A histidine, able both to pack and to form hydrogen bonds, stands out in the largely hydrophobic site used here on the bacterial hydrogenase maturation factor HybG. Every gain, loss or unchanged result below is a computational estimate, and the structures too are computed rather than measured.

Target sequence: MCLSIPSQVVQLHPEDNCVTVDTLGVQRRVSCMLLEEPLNIGDYVLLHIGFVMSKIDEEEAQASLESFRQMVALMPDQDILPC

Starting minibinder: SRRAQYEEYKAILEKIIRVVARMLKDAGYTKASEQVLKMLEEQIDDPNFDMDKFRSDIENIIKEHGVTSPKELRDLEELLQVAKSTYNEMMALQ

Predicted complex (target, then binder):
């Protein structure tokens, strides 16, 4: 599930090969050591265990985020049970 | 699904090891890089795959080829630790 939620680059840290990303309002610092292309502020990425795994385009990121929002909105509050 | 997640983690594990090999090649250790890639190709689909032995063998290849830069060693070890963690998550889906 978390691998499918895009994060957005909000700050670059080139000295440490890291970036700060925002995922649904939560910011964290992640490593770019697994990524073979440069990042810019505003880019969308997918993460794995504190590492940037891949860059995705903005249209794909927005579609993924919209799909997540629609899935949550279709869940009846009363039927949110452990199963 | 659990099967789809297993295959995703396996692909990520493979990517991590290929980045280890690429870092070795970029640092001038082309033979070490080739050995790591050969090990990956030979072992990743082996039903008796042993992640701890695999990691130890890569560490020995790094040592045997004289990789001595402290930064390169730290980065390589960090990636090997992430590979171990990825493998553990992959096995937890069994």
């Amino acid at each position: 599930m978390c691998l499918s939620i895009p994060s957005q680059v909000v700050q670059l840290h080139p000295e440490d090969n890291c970036v700060t990303v925002d995922t649904l309002g939560v910011q964290r610092r992640v490593s770019c050591m697994l990524l073979e292309e440069p990042l810019n502020i505003g880019d969308y990425v997918l993460l794995h265990i504190g590492f940037v795994m891949s860059k995705i385009d903005e249209e794909e990121a927005q579609a993924s985020l919209e799909s997540f929002r629609q899935m949550v909105a279709l869940m009846p509050d009363q039927d949110i049970l452990p199963c | 699904s659990r099967r789809a997640q297993y295959e995703e983690y396996k692909a990520i594990l493979e990517k991590i090891i290929r980045v280890v090999a690429r870092m070795l090649k970029d640092a001038g250790y082309t033979k070490a890089s080739e050995q790591v890639l050969k090990m990956l190709e030979e072992q990743i689909d082996d039903p008796n795959f042993d992640m701890d032995k695999f990691r130890s063998d890569i560490e020995n290849i790094i040592k045997e080829h004289g990789v001595t830069s402290p930064k390169e060693l730290r980065d390589l070890e960090e990636l090997l630790q992430v590979a171990k963690s990825t493998y553990n998550e992959m096995m937890a889906l069994q």

The target presents His48, Phe51 and Met53 on strands, and Met33, Leu34, Glu36 and Ile49 in loops. The binder meets them with helices 1 and 4. Each candidate mutates the running best, initially the starting binder, and its mutations carry forward only if it ranks better.

What follows from changing leucine 79 to glutamine and serine 85 to aspartate, both in helix 4? The candidate ranks worse and has no reliable bound model. Leu79 lay against the target's Met33, Leu34 and Phe51, while Ser85 only grazed Ile49. A polar amide probably suits that greasy patch poorly, though either mutation could be responsible.

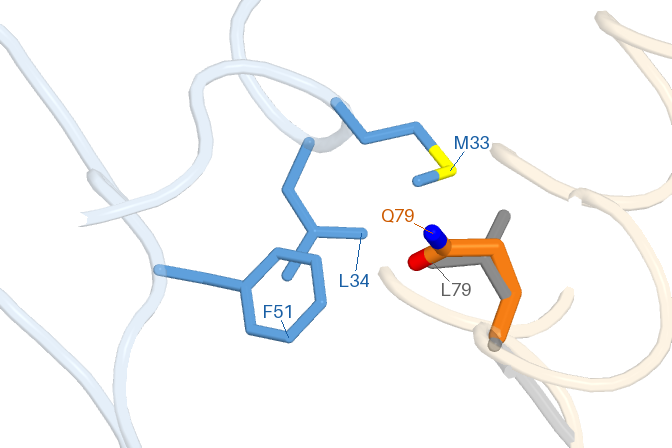
Leucine 79 to glutamine, laid onto the earlier pose, with the old side chain gray, the new one orange and target Met33, Leu34 and Phe51 blue. The close-ups each come from a single predicted structure, whose polar contacts are dashed; the text follows the consensus of the predictions, so the two can differ.

How do isoleucine 12 to valine and lysine 15 to arginine fare in helix 1? Predicted affinity is about the same. Val12 still touches target His48 and Met53, and Arg15 keeps the hydrogen bond to Met53's backbone while adding one to Leu34's. Both conservative replacements appear to preserve their roles.

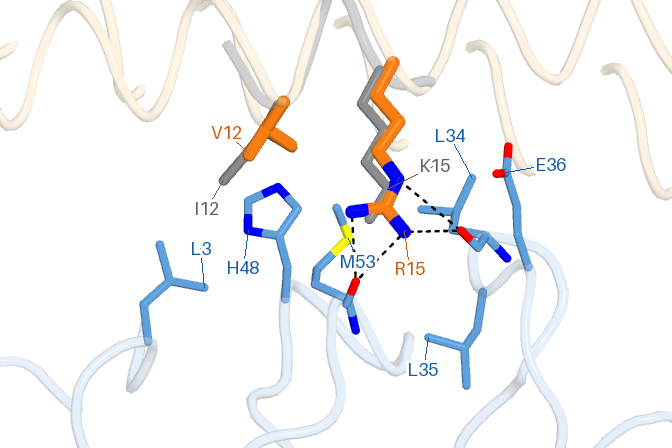
Isoleucine 12 to valine and lysine 15 to arginine, near target Leu34, His48 and Met53.

Does glutamate 7 to asparagine, in helix 1, alter the ranking? It stays roughly level. Neither side chain steadily contacts the target, and new contacts elsewhere, from binder Lys15 to target Leu34 and binder Thr86 to target His48, bring no evident benefit.

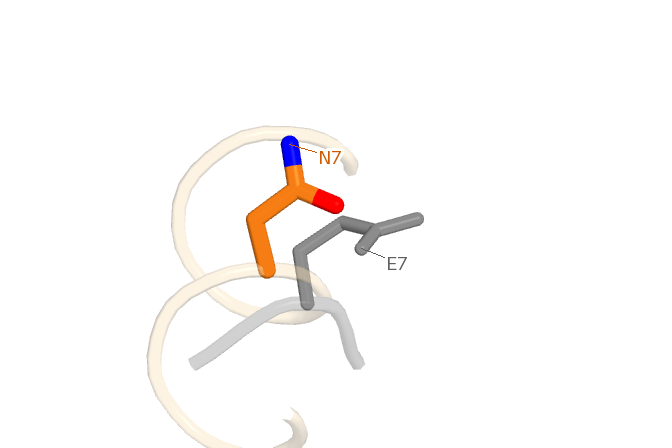
Glutamate 7 to asparagine, with no target residue close enough to draw.

What about lysine 15 to valine with aspartate 75 to leucine? The pair is expected to reduce affinity, and its placement is uncertain. Valine's side chain cannot make lysine's hydrogen bond to the target's Met53 backbone. That may explain the loss, but helix 4's Asp75, which touched target Met33, changes too.

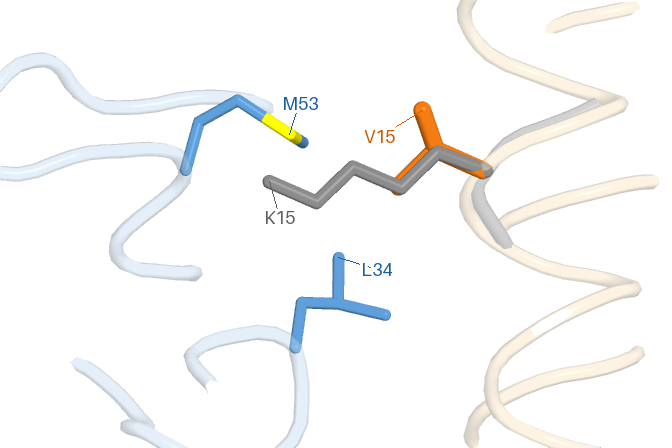
Lysine 15 to valine, laid onto the earlier pose beside target Leu34 and Met53.

How does helix 1 respond to isoleucine 16 to methionine? This candidate underperforms in silico, with no dependable pose. Ile16 rested on target Leu34, and the longer methionine may fit that space poorly.

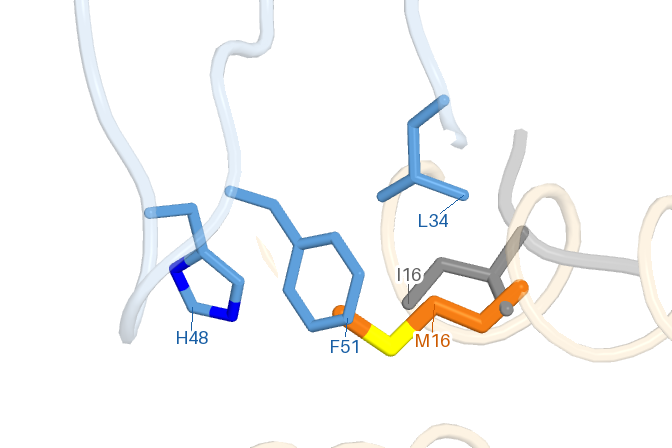
Isoleucine 16 to methionine, with target Leu34, His48 and Phe51.

What does threonine 86 to aspartate do in helix 4? The ranking hardly moves. Aspartate keeps a hydrogen bond to target His48 and also packs against it, so one small polar residue seems to substitute for another.

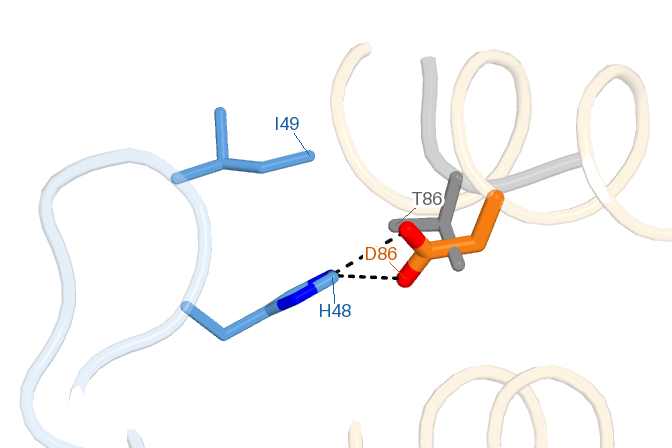
Threonine 86 to aspartate, beside target His48 and Ile49.

What happens with tyrosine 9 to aspartate, in helix 1? The candidate is predicted to bind more tightly and becomes the running best. Tyr9 leaned on target His48, whereas Asp9 has no steady target contact, and binder Thr86 now packs against that histidine. Removing the bulky ring may relieve crowding, although the contacts alone do not establish why this helps.

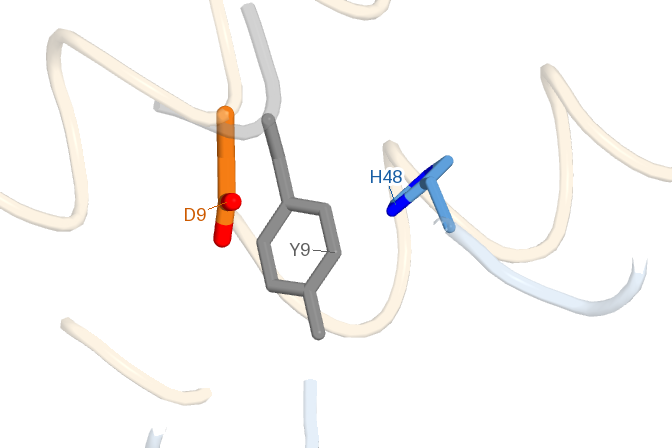
Tyrosine 9 to aspartate, with target His48.

With Asp9 in place, how does valine 82 to histidine fare in helix 4? It ranks about the same and is set aside. His82 retains valine's contact with target Phe51, reaches Ile49 and hydrogen-bonds to His48. Binder Glu89 also gains a bond to His48, but Thr86 loses its own and Met23 leaves target Met33, so gains and losses may cancel.

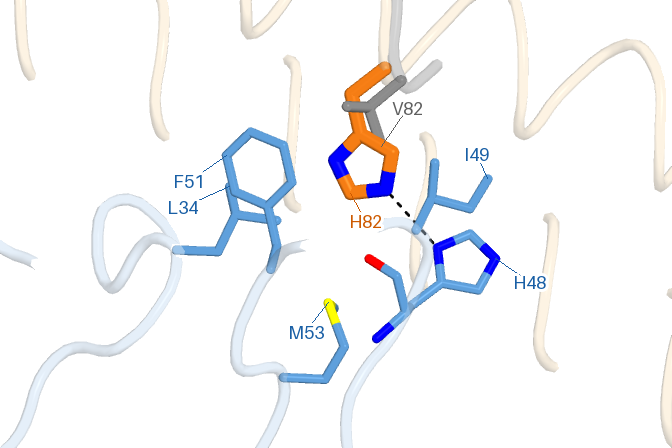
Valine 82 to histidine, among target His48, Ile49 and Phe51.

What if isoleucine 16 to threonine accompanies valine 82 to histidine? Together they are expected to enhance affinity greatly, and both enter the running best. Thr16 still touches target Leu34. His82 packs against target Ile49 and Phe51 and now bonds to both the side chain and backbone of His48, while binder Glu89 again replaces Thr86 as a hydrogen-bond partner. Since His82 alone was neutral, threonine makes the difference in this setting, perhaps by letting the histidine seat better. Its effect without His82 is untested.

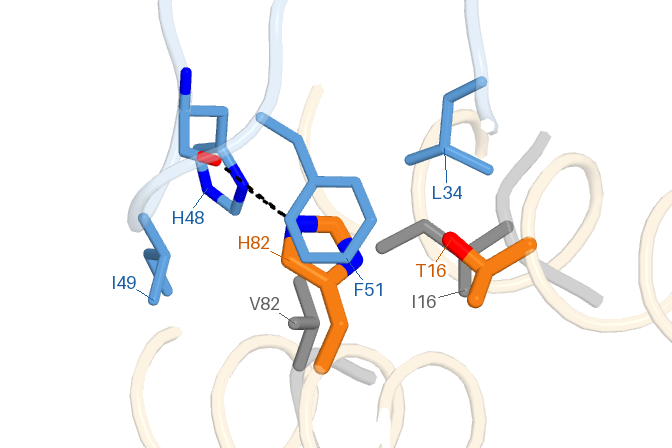
Isoleucine 16 to threonine and valine 82 to histidine, with target Leu34, His48, Ile49 and Phe51.

Where does lysine 15 to isoleucine place the design? It ranks far worse. In the running best, Lys15 donates a hydrogen bond to the target's Leu34 backbone, whereas Ile15 makes no lasting contact. Alongside the arginine and valine candidates, this suggests a need for a long donor.

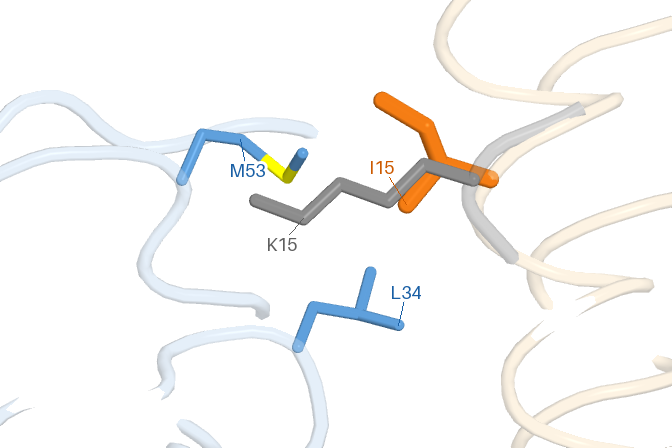
Lysine 15 to isoleucine, near target Leu34 and Met53.

What comes of pairing isoleucine 12 to arginine with aspartate 75 to tyrosine? The candidate is predicted to bind much more weakly. Arg12 still meets target His48 and Met53, and Tyr75 keeps Met33 while bonding to the backbone of target Asp16. However, binder Met23 and Glu78 lose target Met33 and Phe51, respectively. Burying a charge or adding bulk could be costly, and the two are not separated here.

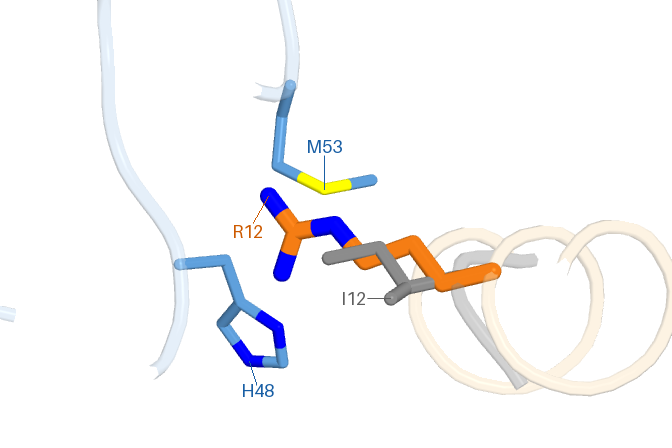
Isoleucine 12 to arginine, against target His48 and Met53.

How does threonine 86 to tyrosine compare? It underperforms badly in silico, yielding no trustworthy complex. Thr86 sat against target His48, where the small aspartate was tolerated earlier, so a large ring probably lacks room.

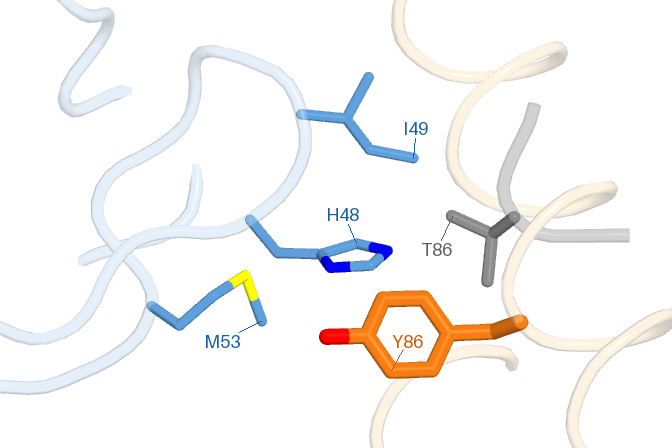
Threonine 86 to tyrosine, with target His48, Ile49 and Met53.

What is the effect of histidine 82 to tyrosine plus glutamate 89 to proline? These mutations are expected to reduce affinity sharply, and the bound arrangement is unresolved. Both original residues hydrogen-bonded to target His48. Tyrosine may not reproduce that geometry, and proline may disturb helix 4, but neither can be singled out.

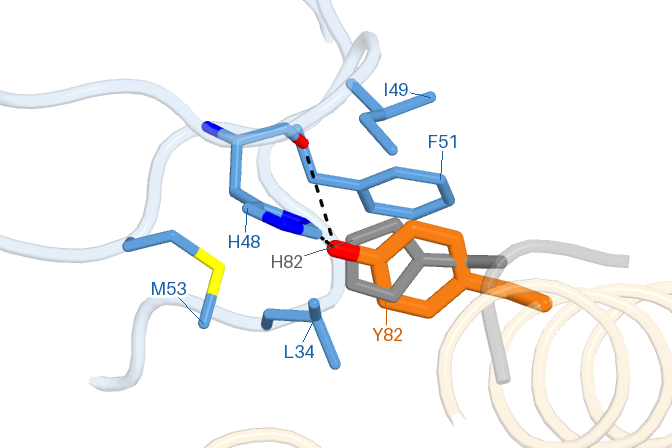
Histidine 82 to tyrosine, near target His48, Ile49 and Phe51.

And aspartate 75 to proline? This ranks worse. Pro75 maintains the contact with target Met33, but binder Glu78 comes off target Phe51, possibly because proline's rigid backbone shifts this part of helix 4.

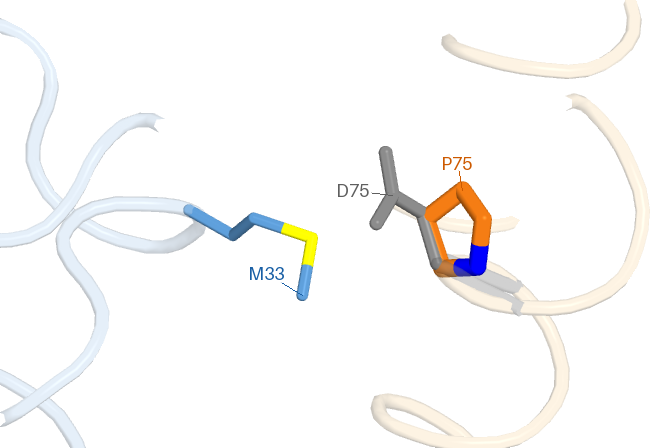
Aspartate 75 to proline, beside target Met33.

Does arginine 22 to lysine, in helix 1, make a difference? Predicted binding is essentially unchanged, although Arg22's salt bridge to target Glu36 disappears, as does binder Met23's contact with target Met33. The charge pair seems to contribute little, as is common when water competes for it.

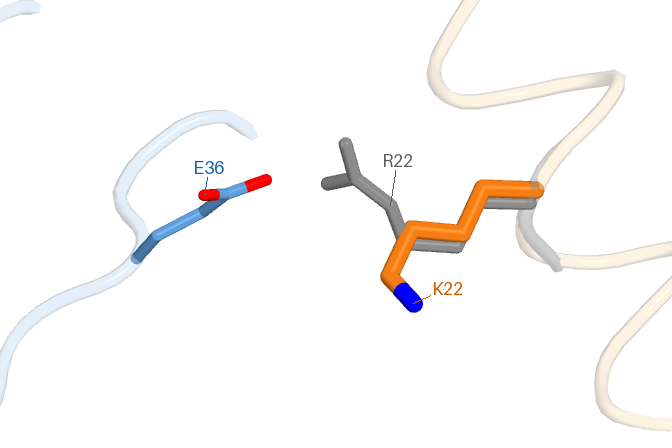
Arginine 22 to lysine, with target Glu36.

How do threonine 16 to tyrosine and aspartate 75 to glutamine perform together? They rank far worse, and no convincing pose emerges. Thr16 touched target Leu34, and Asp75 target Met33. Crowding at position 16 would agree with the methionine result, though glutamine may contribute.

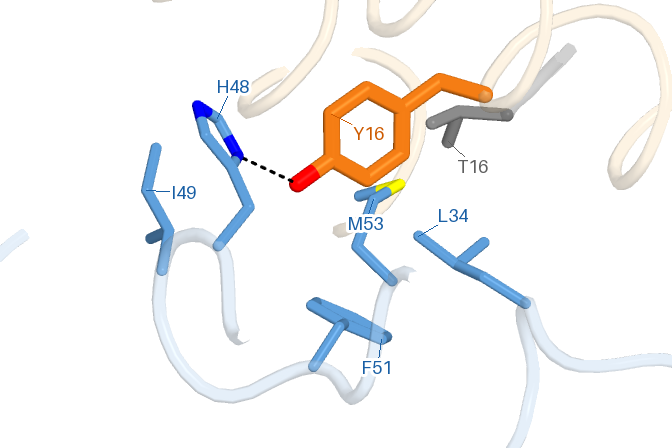
Threonine 16 to tyrosine, among target Leu34, His48 and Phe51.

What results from leucine 79 to isoleucine? The binder is predicted to bind far more weakly. Ile79 keeps target Met33 and Leu34 but loses Phe51, and contacts gained by binder Lys15 and His82 do not compensate. Branching nearer the backbone apparently puts the aromatic ring out of reach.

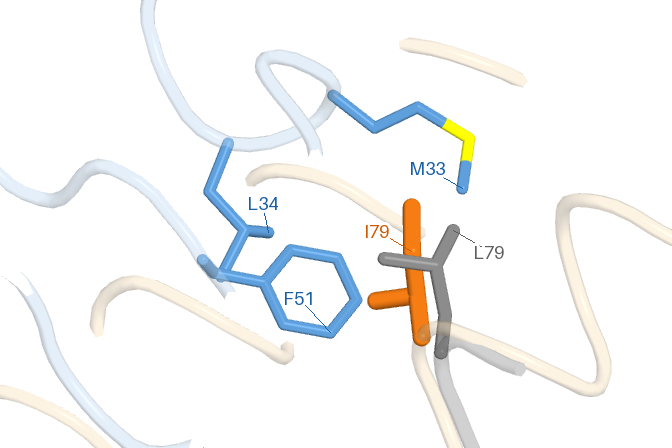
Leucine 79 to isoleucine, with target Met33, Leu34 and Phe51.

What do threonine 16 to valine and valine 19 to isoleucine do in helix 1? The pair underperforms by a wide margin in silico. Both positions still touch target Leu34, while binder Met23 loses target Met33, a loss tolerated earlier. The contacts leave this unexplained, though the missing hydroxyl or the added bulk could matter.

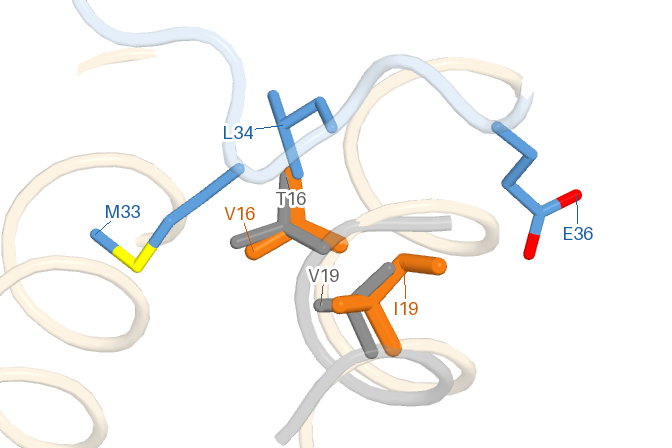
Threonine 16 to valine and valine 19 to isoleucine, near target Met33, Leu34 and Glu36.

The overall best combines tyrosine 9 to aspartate, isoleucine 16 to threonine and valine 82 to histidine. It ranks far better than the start, and its interface is confidently predicted.

Final sequence: SRRAQYEEDKAILEKTIRVVARMLKDAGYTKASEQVLKMLEEQIDDPNFDMDKFRSDIENIIKEHGVTSPKELRDLEELLQHAKSTYNEMMALQ

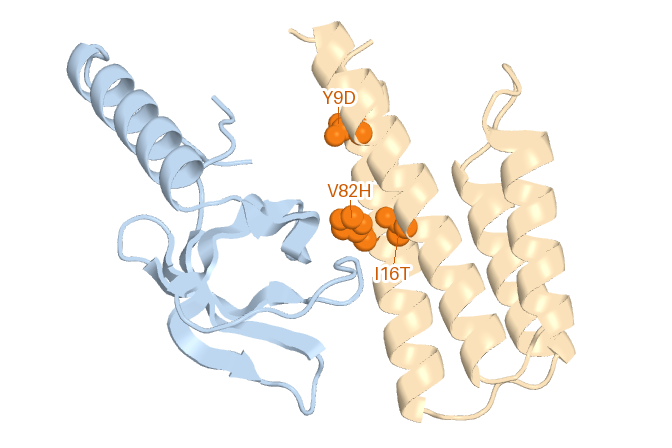
The final complex, with the target pale blue, the binder pale orange and side chains that differ from the start as orange spheres.

Against HybG, the predictions favor a closely fitted hydrophobic contact beside polar partners for the target's His48. On binder helix 4, that means leucine at 79 to span target Met33, Leu34 and Phe51, histidine at 82 and glutamate at 89 to hydrogen-bond with His48, and a small residue at 86. On helix 1, they favor threonine at 16 in company with His82, a long donor such as lysine or arginine at 15 to reach the target backbone, compact hydrophobic residues at 12 and 19, and aspartate over tyrosine at 9. Binder positions 7 and 22 tolerate the replacements tried.

The predictions argue against bulk at binder positions 16 and 86, branched hydrophobic residues at 15, proline in helix 4 and even isoleucine at 79. Arginine at 12 and glutamine at 79 also look unfavorable, though each appears only alongside another mutation.